Mutating a nanobody against a halobacterial dehydrogenase

The target was a short-chain dehydrogenase/reductase (SDR) from Halobacteria.

Target sequence: MDLDNRTAVVTGAATGIGRAIALELAEKGANVVVGDVTEEPTLEWEGDQTTVERVRAVGPEARFVETDVSDSDDATVLVDSAASEFGGVDILVNNAGVTTDGAVDETSLEEWRRVQSVNVDGIYHCSRAAAPHLRENDSGRIINIASQRGLLGGATDRKAAYCASKGAAVQLSRQMAVDYGPDSITVNAICPGPVESNMTDLAEEETFIRDNIVTPYIGRPEDIGHVAAFLASDEARYITGHALVVDGGYLVT

Starting nanobody, numbered sequentially along the chain: EVQLQASGGGLVQAGGSLRLSCAASGSSILGYEMAWYRQSPGKERELVAKSFVGVTTYADSVKGRFTISNDAAKNTVDLQMNSLKPEDTAVYYCNAVTALDLAGFDSDVDVWGQGTQVTVSS

The two are predicted to dock like this:
């Protein structure tokens, strides 16, 4: 899965899943542009080293562009900066996202709109900016990070705005695959299940795994990164419009 | 170790103003839901103000008098308290919860600062 001389734009890539995707693409030889509201990682085990510093340490070039993906101008600057600096855009990963709690009647209109503006409109803004650049090559890739919550609701929590936004990401990915297929651009969604975050209670984690996940371990950001790198590769050229679940079996039980 | 440090409390006359500050260390406050809570003697801790990725919410009792603000450069979350009343007397706490979609199985990450006392005299 050789990505030498490819340019990737990854949103929400300062930390977590987006950071792991950026690092895996770089391990395969891609230059990476990191779009995020801050360059600083937020997970405790990530320490102080930025995603840009980590990418450069493995060889490729990298750049950070401060980006709120809900802002159309920011998304345009992000994508155009990548194209200008690296001569094009081959891979767009729409990973930036936020979550909130609440049933429909427990979520304020402003919070509802904020979730949609990041999780849905962010995909729209970045993809709209990237499409002219992706059309200029014969192996363009769009990868949208959705969620298992885009496919099914949760029995034990209330996340109506989040679920709606991730459902939109899944269906938007299918339509974009249809629209951009003639340009040799594939568009896929990745639907992560539970992934390790700043949770520090090992007993709660072990109970959750035992009760909810088929594998004997919770997912890591790198588990998503590996899948994203495959979908970005030439080996995945016939995969488009797919919602790929990566969840340790969470949804099959 | 990530910690929040609240400061700026003190004694003030009714009608006066105070500015509380919550300094974060070890992580950027960007991408977090930042909040101020308060607890009066004999009462439960209550939300005063919060900022969810640029969306602010205030308790009814403080609307128009208090303003929450983030300063990314200083990595602080401030609570500007104007037109203070004796009823605002409490220990004030700052709180951070990640708003980022990290795909975690539990998003109830509680990072709390030490409280700072606000006393409003009549």
């Amino acid at each position: 899965m050789d990505l030498d001389n490819r340019t990737a734009v990854v949103t929400g890539a300062a930390t977590g899943i987006g950071r792991a995707i950026a690092l895996e693409l770089a391990e395969k030889g891609a230059n990476v542009v990191v779009g995020d509201v801050t360059e600083e990682p937020t997970l405790e085990w990530e320490g102080d080293q930025t995603t840009v510093e980590r990418v450069r340490a493995v060889g490729p070039e990298a750049r950070f562009v401060e980006t709120d993906v809900s802002d159309s101008d920011d998304a345009t600057v992000l994508v155009d900066s990548a194209a200008s600096e690296f001569g094009g855009v081959d891979i767009l990963v729409n990973n930036a996202g936020v979550t909130t709690d609440g049933a429909v009647d427990e979520t304020s209109l402003e919070e509802w709109r904020r979730v949609q503006s990041v999780n849905v409109d962010g995909i729209y803004h970045c993809s709209r900016a990237a499409a002219p650049h992706l059309r200029e090559n014969d192996s363009g890739r769009i990868i949208n990070i959705a969620s298992q919550r885009g496919l099914l609701g949760g029995a034990t929590d209330r996340k109506a705005a989040y679920c709606a936004s991730k459902g939109a990401a899944v269906q938007l990915s299918r339509q974009m695959a249809v629209d951009y297929g003639p340009d040799s651009i594939t568009v896929n969604a990745i639907c992560p299940g539970p992934v390790e975050s700043n949770m520090t209670d090992l007993a709660e984690e072990e109970t959750f795994i035992r009760d909810n996940i088929v594998t004997p371990y919770i997912g890591r950001p790198e588990d998503i990164g590996h899948v994203a790198a495959f979908l970005a590769s030439d080996e995945a050229r016939y995969i488009t419009g797919h919602a790929l679940v990566v969840d340790g079996g969470y949804l099959v039980t | 170790e990530v910690q929040l440090q609240a400061s700026g409390g003190g004694l003030v006359q009714a009608g006066g103003s105070l500015r509380l500050s919550c300094a974060a260390s070890g992580s950027s406050i960007l991408g977090y839901e930042m909040a101020w809570y308060r607890q009066s003697p004999g009462k439960e801790r209550e939300l005063v103000a919060k900022s969810f990725v640029g969306v602010t919410t205030y308790a009814d009792s403080v609307k128009g008098r208090f303003t929450i603000s983030n300063d990314a450069a200083k990595n602080t979350v401030d609570l500007q308290m104007n037109s203070l009343k004796p009823e605002d007397t409490a220990v004030y706490y700052c709180n951070a919860v990640t708003a980022l979609d990290l795909a975690g199985f539990d998003s109830d990450v509680d990072v709390w600062g030490q409280g700072t006392q606000v006393t409003v005299s009549s």

All structures and binding effects described here were predicted by computation, and none was measured in a laboratory.

Variant 1 changed the nanobody's CDR3, with L to R at position 100 and D to E at position 106, and was computed to be favorable. The leucine had rested against the target's T42, whereas the arginine lay against its T15 and formed a salt bridge with its D36. At position 106, the aspartate had sat near the like-charged target residue E204, while the glutamate only grazed the target's F208. Gaining a charge pair and relieving a repulsion could both have helped. This variant became the baseline.

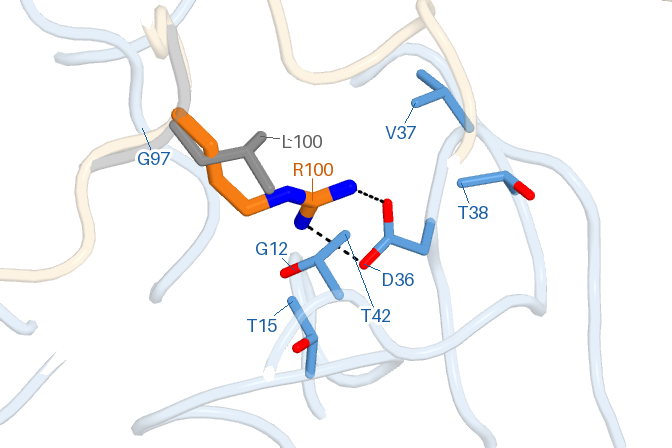
L to R at position 100 near the target's T15, D36 and T42, with the old side chain gray, the new one orange and target residues blue. In every panel, a dashed line is a polar contact in that particular model; the discussion ignores those that don't recur across predictions.

Variant 2 combined L to R at position 30 and M to L at position 34, both in CDR1, with R to W at position 100. It was computed to be strongly unfavorable. No reliable binding arrangement emerged, leaving only the old contacts to interpret. Tryptophan could not replace the salt bridge to the target's D36, and arginine put a charge where leucine had met the target's V37 and T38. The binder's M34 had made no consistent contact.

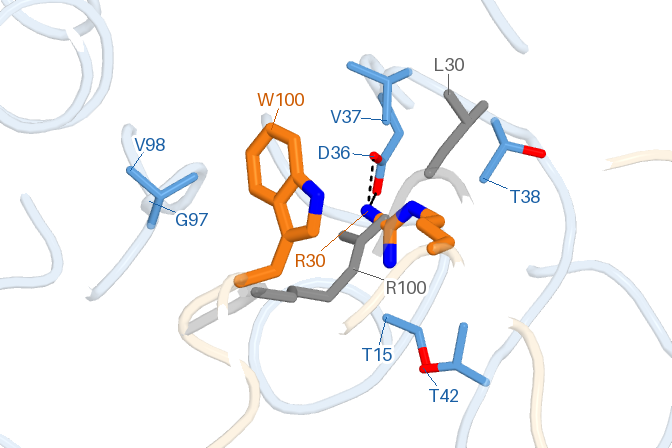
R to W at position 100 and L to R at position 30, with the target's T15, D36, V37 and T38.

In variant 3, F to I at position 52 in CDR2 and D to A at position 101 in CDR3 were together computed to be very unfavorable. The complex could not be modelled with confidence. The phenylalanine had nestled among the target's V98, T99, T100, E111, R114 and V115. The aspartate had hydrogen-bonded to the target's Y162 and paired with its K166, neither of which an alanine side chain can do. Either loss might have been enough.

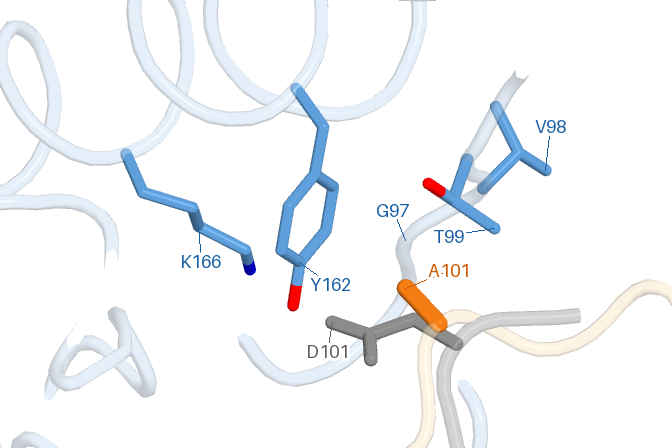
D to A at position 101, with the target's G97, Y162 and K166.

Variant 4 carried S to G at position 28, A to Y at position 99 and D to Q at position 108. The combination was computed to be highly unfavorable, and its placement on the target was uncertain. The binder's S28 and D108 had only skimmed the surface, but its A99 had shared a backbone hydrogen bond with the target's T99. A bulky tyrosine may have been hard to fit where the main chains ran so close.

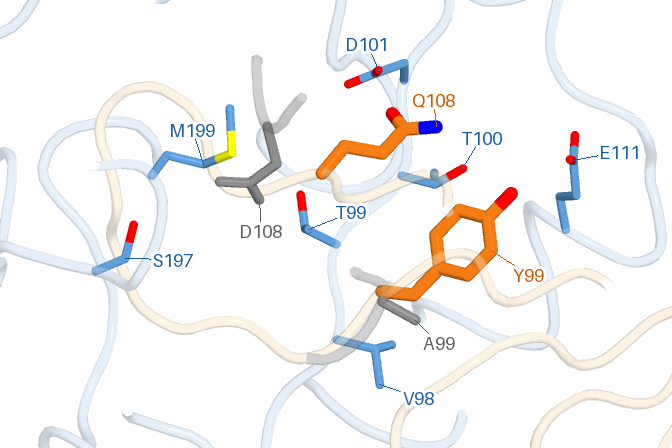
A to Y at position 99 and D to Q at position 108, with the target's T99, T100 and S197.

Pairing L to F at position 30 with F to M at position 52, variant 5 was computed to be unfavorable by a wide margin. The new F30 kept the target's T38 but lost its V37. Methionine retained only the target's V98 and R114 from the patch that the ring had covered, suggesting that a flexible chain was a poor substitute for a flat aromatic face. A new hydrogen bond from the binder's T57 to the target's E110 did not compensate.

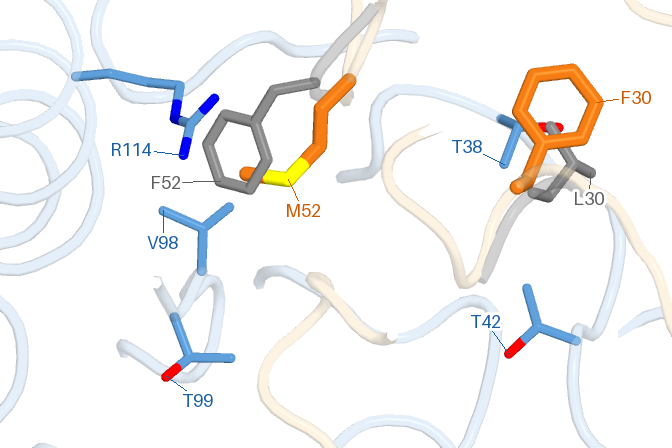
F to M at position 52 and L to F at position 30 near the target's T38, V98 and R114, with the old binder laid onto the new pose.

Variant 6 introduced F to S at position 52, A to P at position 99 and D to I at position 101, and was computed to be severely unfavorable. It yielded no trustworthy model of the complex. Serine removed the ring, and isoleucine removed the charge facing the target's K166. Proline, which lacks an amide hydrogen and restricts the main chain, may also have disturbed the backbone pairing with the target's T99.

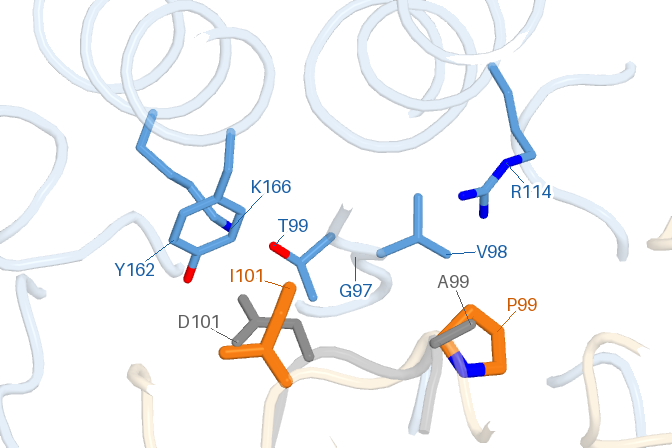
D to I at position 101 and A to P at position 99, with the target's T99, Y162 and K166.

Variant 7 brought together G to F at position 31, L to G at position 102 and S to L at position 107. These were computed to be favorable. Position 31, previously without a stable partner, now laid a ring against the target's T38 and T42, and L107 reached the target's E205 and F208. Shrinking L102 gave up only faint contacts. The binder's R100 also gained a hydrogen bond to the backbone of the target's G12, although its A103 lost its hold on the target's V195. The added nonpolar contact probably outweighed that loss, and this design became the baseline.

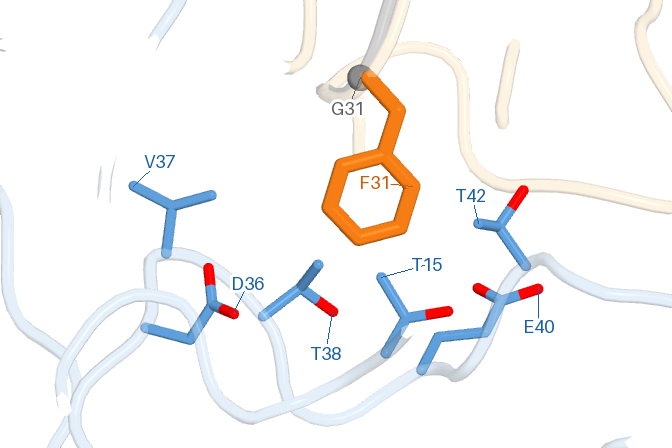
G to F at position 31, with the target's T38, E40 and T42.

For variant 8, V to L at position 53 and F to Y at position 105 were computed to be roughly neutral. Leucine preserved the backbone hydrogen bond to the target's R114 but lay less closely against that residue. Tyrosine kept the target's P194 and F208 and lost its I218, and the binder's E106 lost both a salt bridge to the target's R149 and a repulsion from its D157. The baseline was retained.

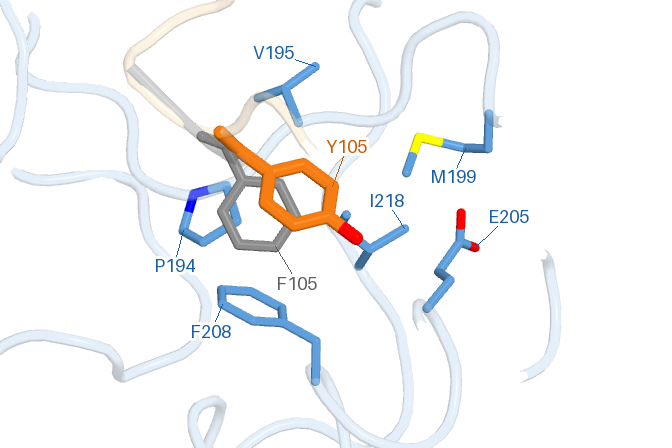
F to Y at position 105, with the target's P194, F208 and I218.

Variant 9 repeated V to L at position 53 and F to Y at position 105, adding E to N at position 33. This set was computed to be strongly unfavorable. The comparison with variant 8 implicated position 33, at least in this background. That was surprising, because the glutamate had sat near the like-charged target residue E111. The asparagine just brushed the target's T99 and T100, while the binder's Y105 kept only the target's P194. The local contacts did not explain so large a drop.

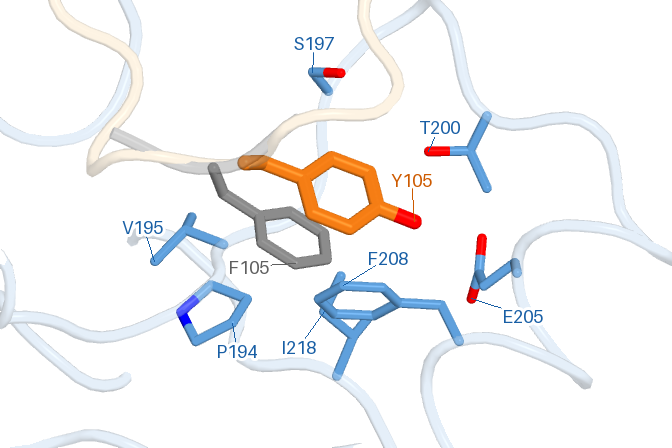
F to Y at position 105, with the target's P194, V195, F208 and I218.

Variant 10 made the CDR3 mutations T to R at position 98, A to L at position 99 and G to Q at position 102, which were computed to be very unfavorable. Arginine gained a hydrogen bond to the target's T42, leucine kept the backbone bond to its T99, and glutamine touched the surface only lightly. In CDR2, however, F52 lost the target's T99 and V53 lost its V98. The larger side chains may have crowded the neighboring loop.

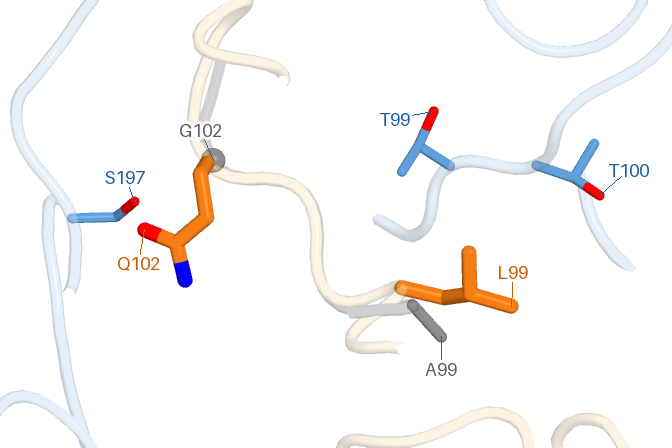
A to L at position 99 and G to Q at position 102, with the target's T99, T100 and S197.

With E to N at position 33 and T to S at position 98, variant 11 was computed to be unfavorable. Both new side chains made only glancing contacts. Farther away, the binder's F105 left the target's P194, F208 and I218 for its R149 and K159, and the binder's A103 regained the target's V195. Again, removing an apparent repulsion at position 33 came with a poorer prediction and altered contacts in CDR3.

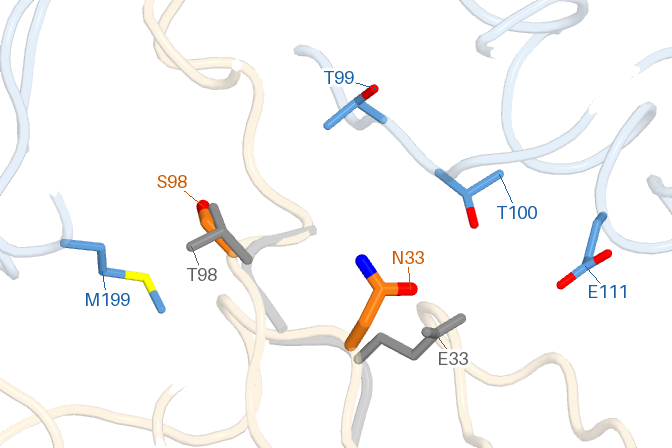
E to N at position 33 and T to S at position 98, with the target's T99, T100, E111 and M199.

Variant 12 comprised S to Q at position 27, L to Y at position 30 and D to Y at position 108. Their joint effect was computed to be unfavorable. Glutamine gained a hydrogen bond to the backbone of the target's T42, but Y30 lost the target's T38 and Y108 gave up the aspartate's hydrogen bond to the target's S197. The binder's R100 also parted from the target's G12. Those losses seemed to outweigh the gain.

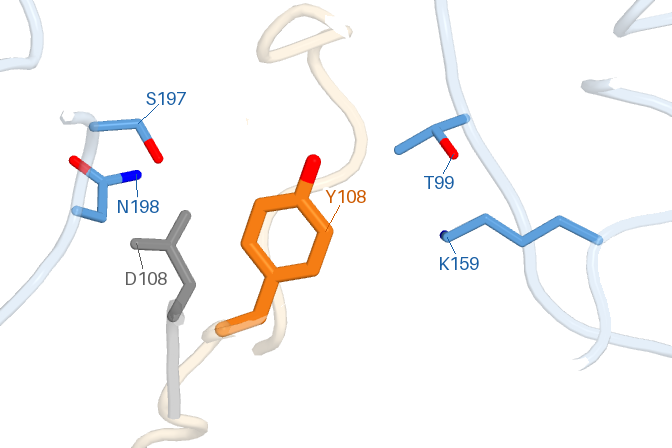
D to Y at position 108, with the target's K159, S197 and N198.

In variant 13, L to I at position 30, F to L at position 52 and G to T at position 104 were computed to be unfavorable overall. Isoleucine preserved the contacts with the target's V37 and T38, and threonine met its S197. L52, however, held only the target's E111, and the binder's F105 slipped off the target's F208 and I218. Despite a restored backbone bond from the binder's A103 to the target's V195, the pattern again suggested that position 52 needed its ring.

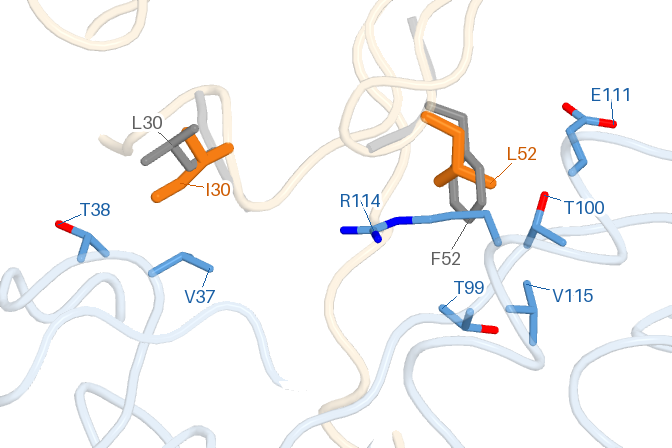
F to L at position 52 and L to I at position 30, with the target's V37, T38, E111 and R114.

Variant 14 joined G to D at position 104, F to Y at position 105 and L to K at position 107, and was computed to make little difference. Aspartate settled against the target's Q148, and tyrosine added the target's M199 to the ring's existing partners. Lysine also met that methionine but abandoned the target's E205 and F208. Gains and losses appeared to cancel, and the baseline stood.

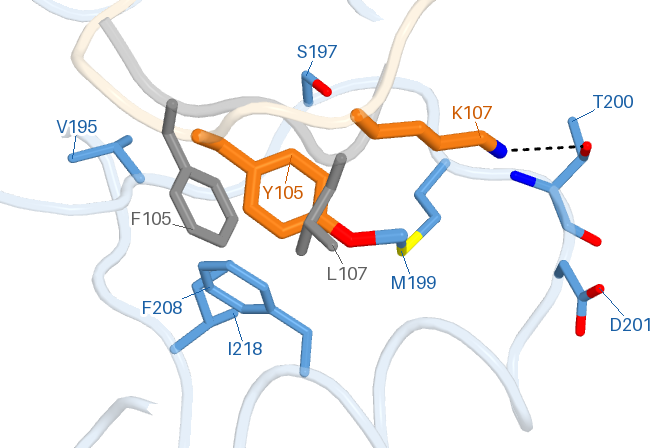
F to Y at position 105 and L to K at position 107, with the target's M199, F208 and I218.

Variant 15 had T to S at position 98, F to Y at position 105 and V to T at position 109. It was computed to be favorable. Serine remained marginal, but the tyrosine moved away from the target's F208 and I218 to lie among its Q148, R149, Y162, G193 and P194, hydrogen-bonding to its S147 and the backbone of its P192. T109, where valine had hardly touched, formed a backbone bond with the target's M199 and leaned on its D201. The binder's Y32 gained a hydrogen bond to the target's N198, and its A103 recovered the backbone bond to the target's V195. Tyrosine had brought no gain in earlier combinations, so the benefit probably depended on the loop settling differently. All three mutations were kept.

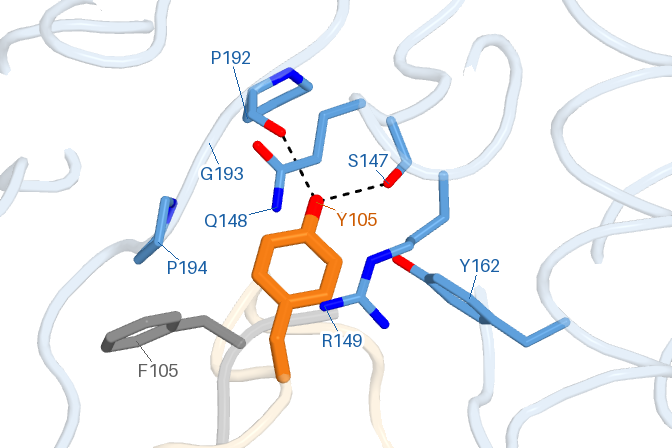
F to Y at position 105, with the target's S147, R149, Y162 and P192.

That variant was the best overall, carrying the mutations of variants 1, 7 and 15. It was computed to be far more favorable than the starting nanobody and had a confidently predicted interface.

Final sequence: EVQLQASGGGLVQAGGSLRLSCAASGSSILFYEMAWYRQSPGKERELVAKSFVGVTTYADSVKGRFTISNDAAKNTVDLQMNSLKPEDTAVYYCNAVSARDGAGYELDTDVWGQGTQVTVSS

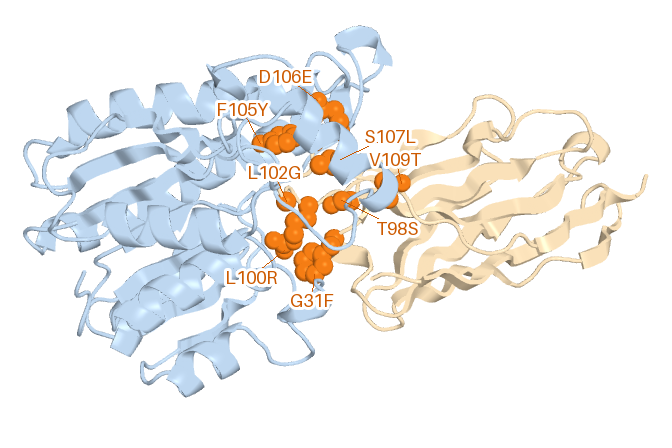
The whole final complex, with the target pale blue, the binder pale orange and the side chains that differed from the start as orange spheres.

For this target, the predictions favored a CDR3 with a positive R100 facing the target's D36 and a negative D101 facing its Y162 and K166, together with an aromatic F52 in CDR2 spread over the target's V98 and R114. Around these they favored nonpolar binder residues at positions 30, 31 and 107, a glutamate at 106 paired with the target's R149, and K50 paired with the target's E111. Tyrosine at 105, alongside S98 and T109, suited the site when it could reach the target's S147 and P192.

The predictions argued against replacing the binder's F52, removing the charge at its position 100 or 101, putting a bulky residue or proline at 99, and exchanging E33 for asparagine. Because mutations came in groups, most of these preferences remained inferences. Overall, the modelled interface favored matched charges, an intact aromatic ring at position 52, and a CDR3 that could pair its backbone with the target's G97, T99, V195 and M199.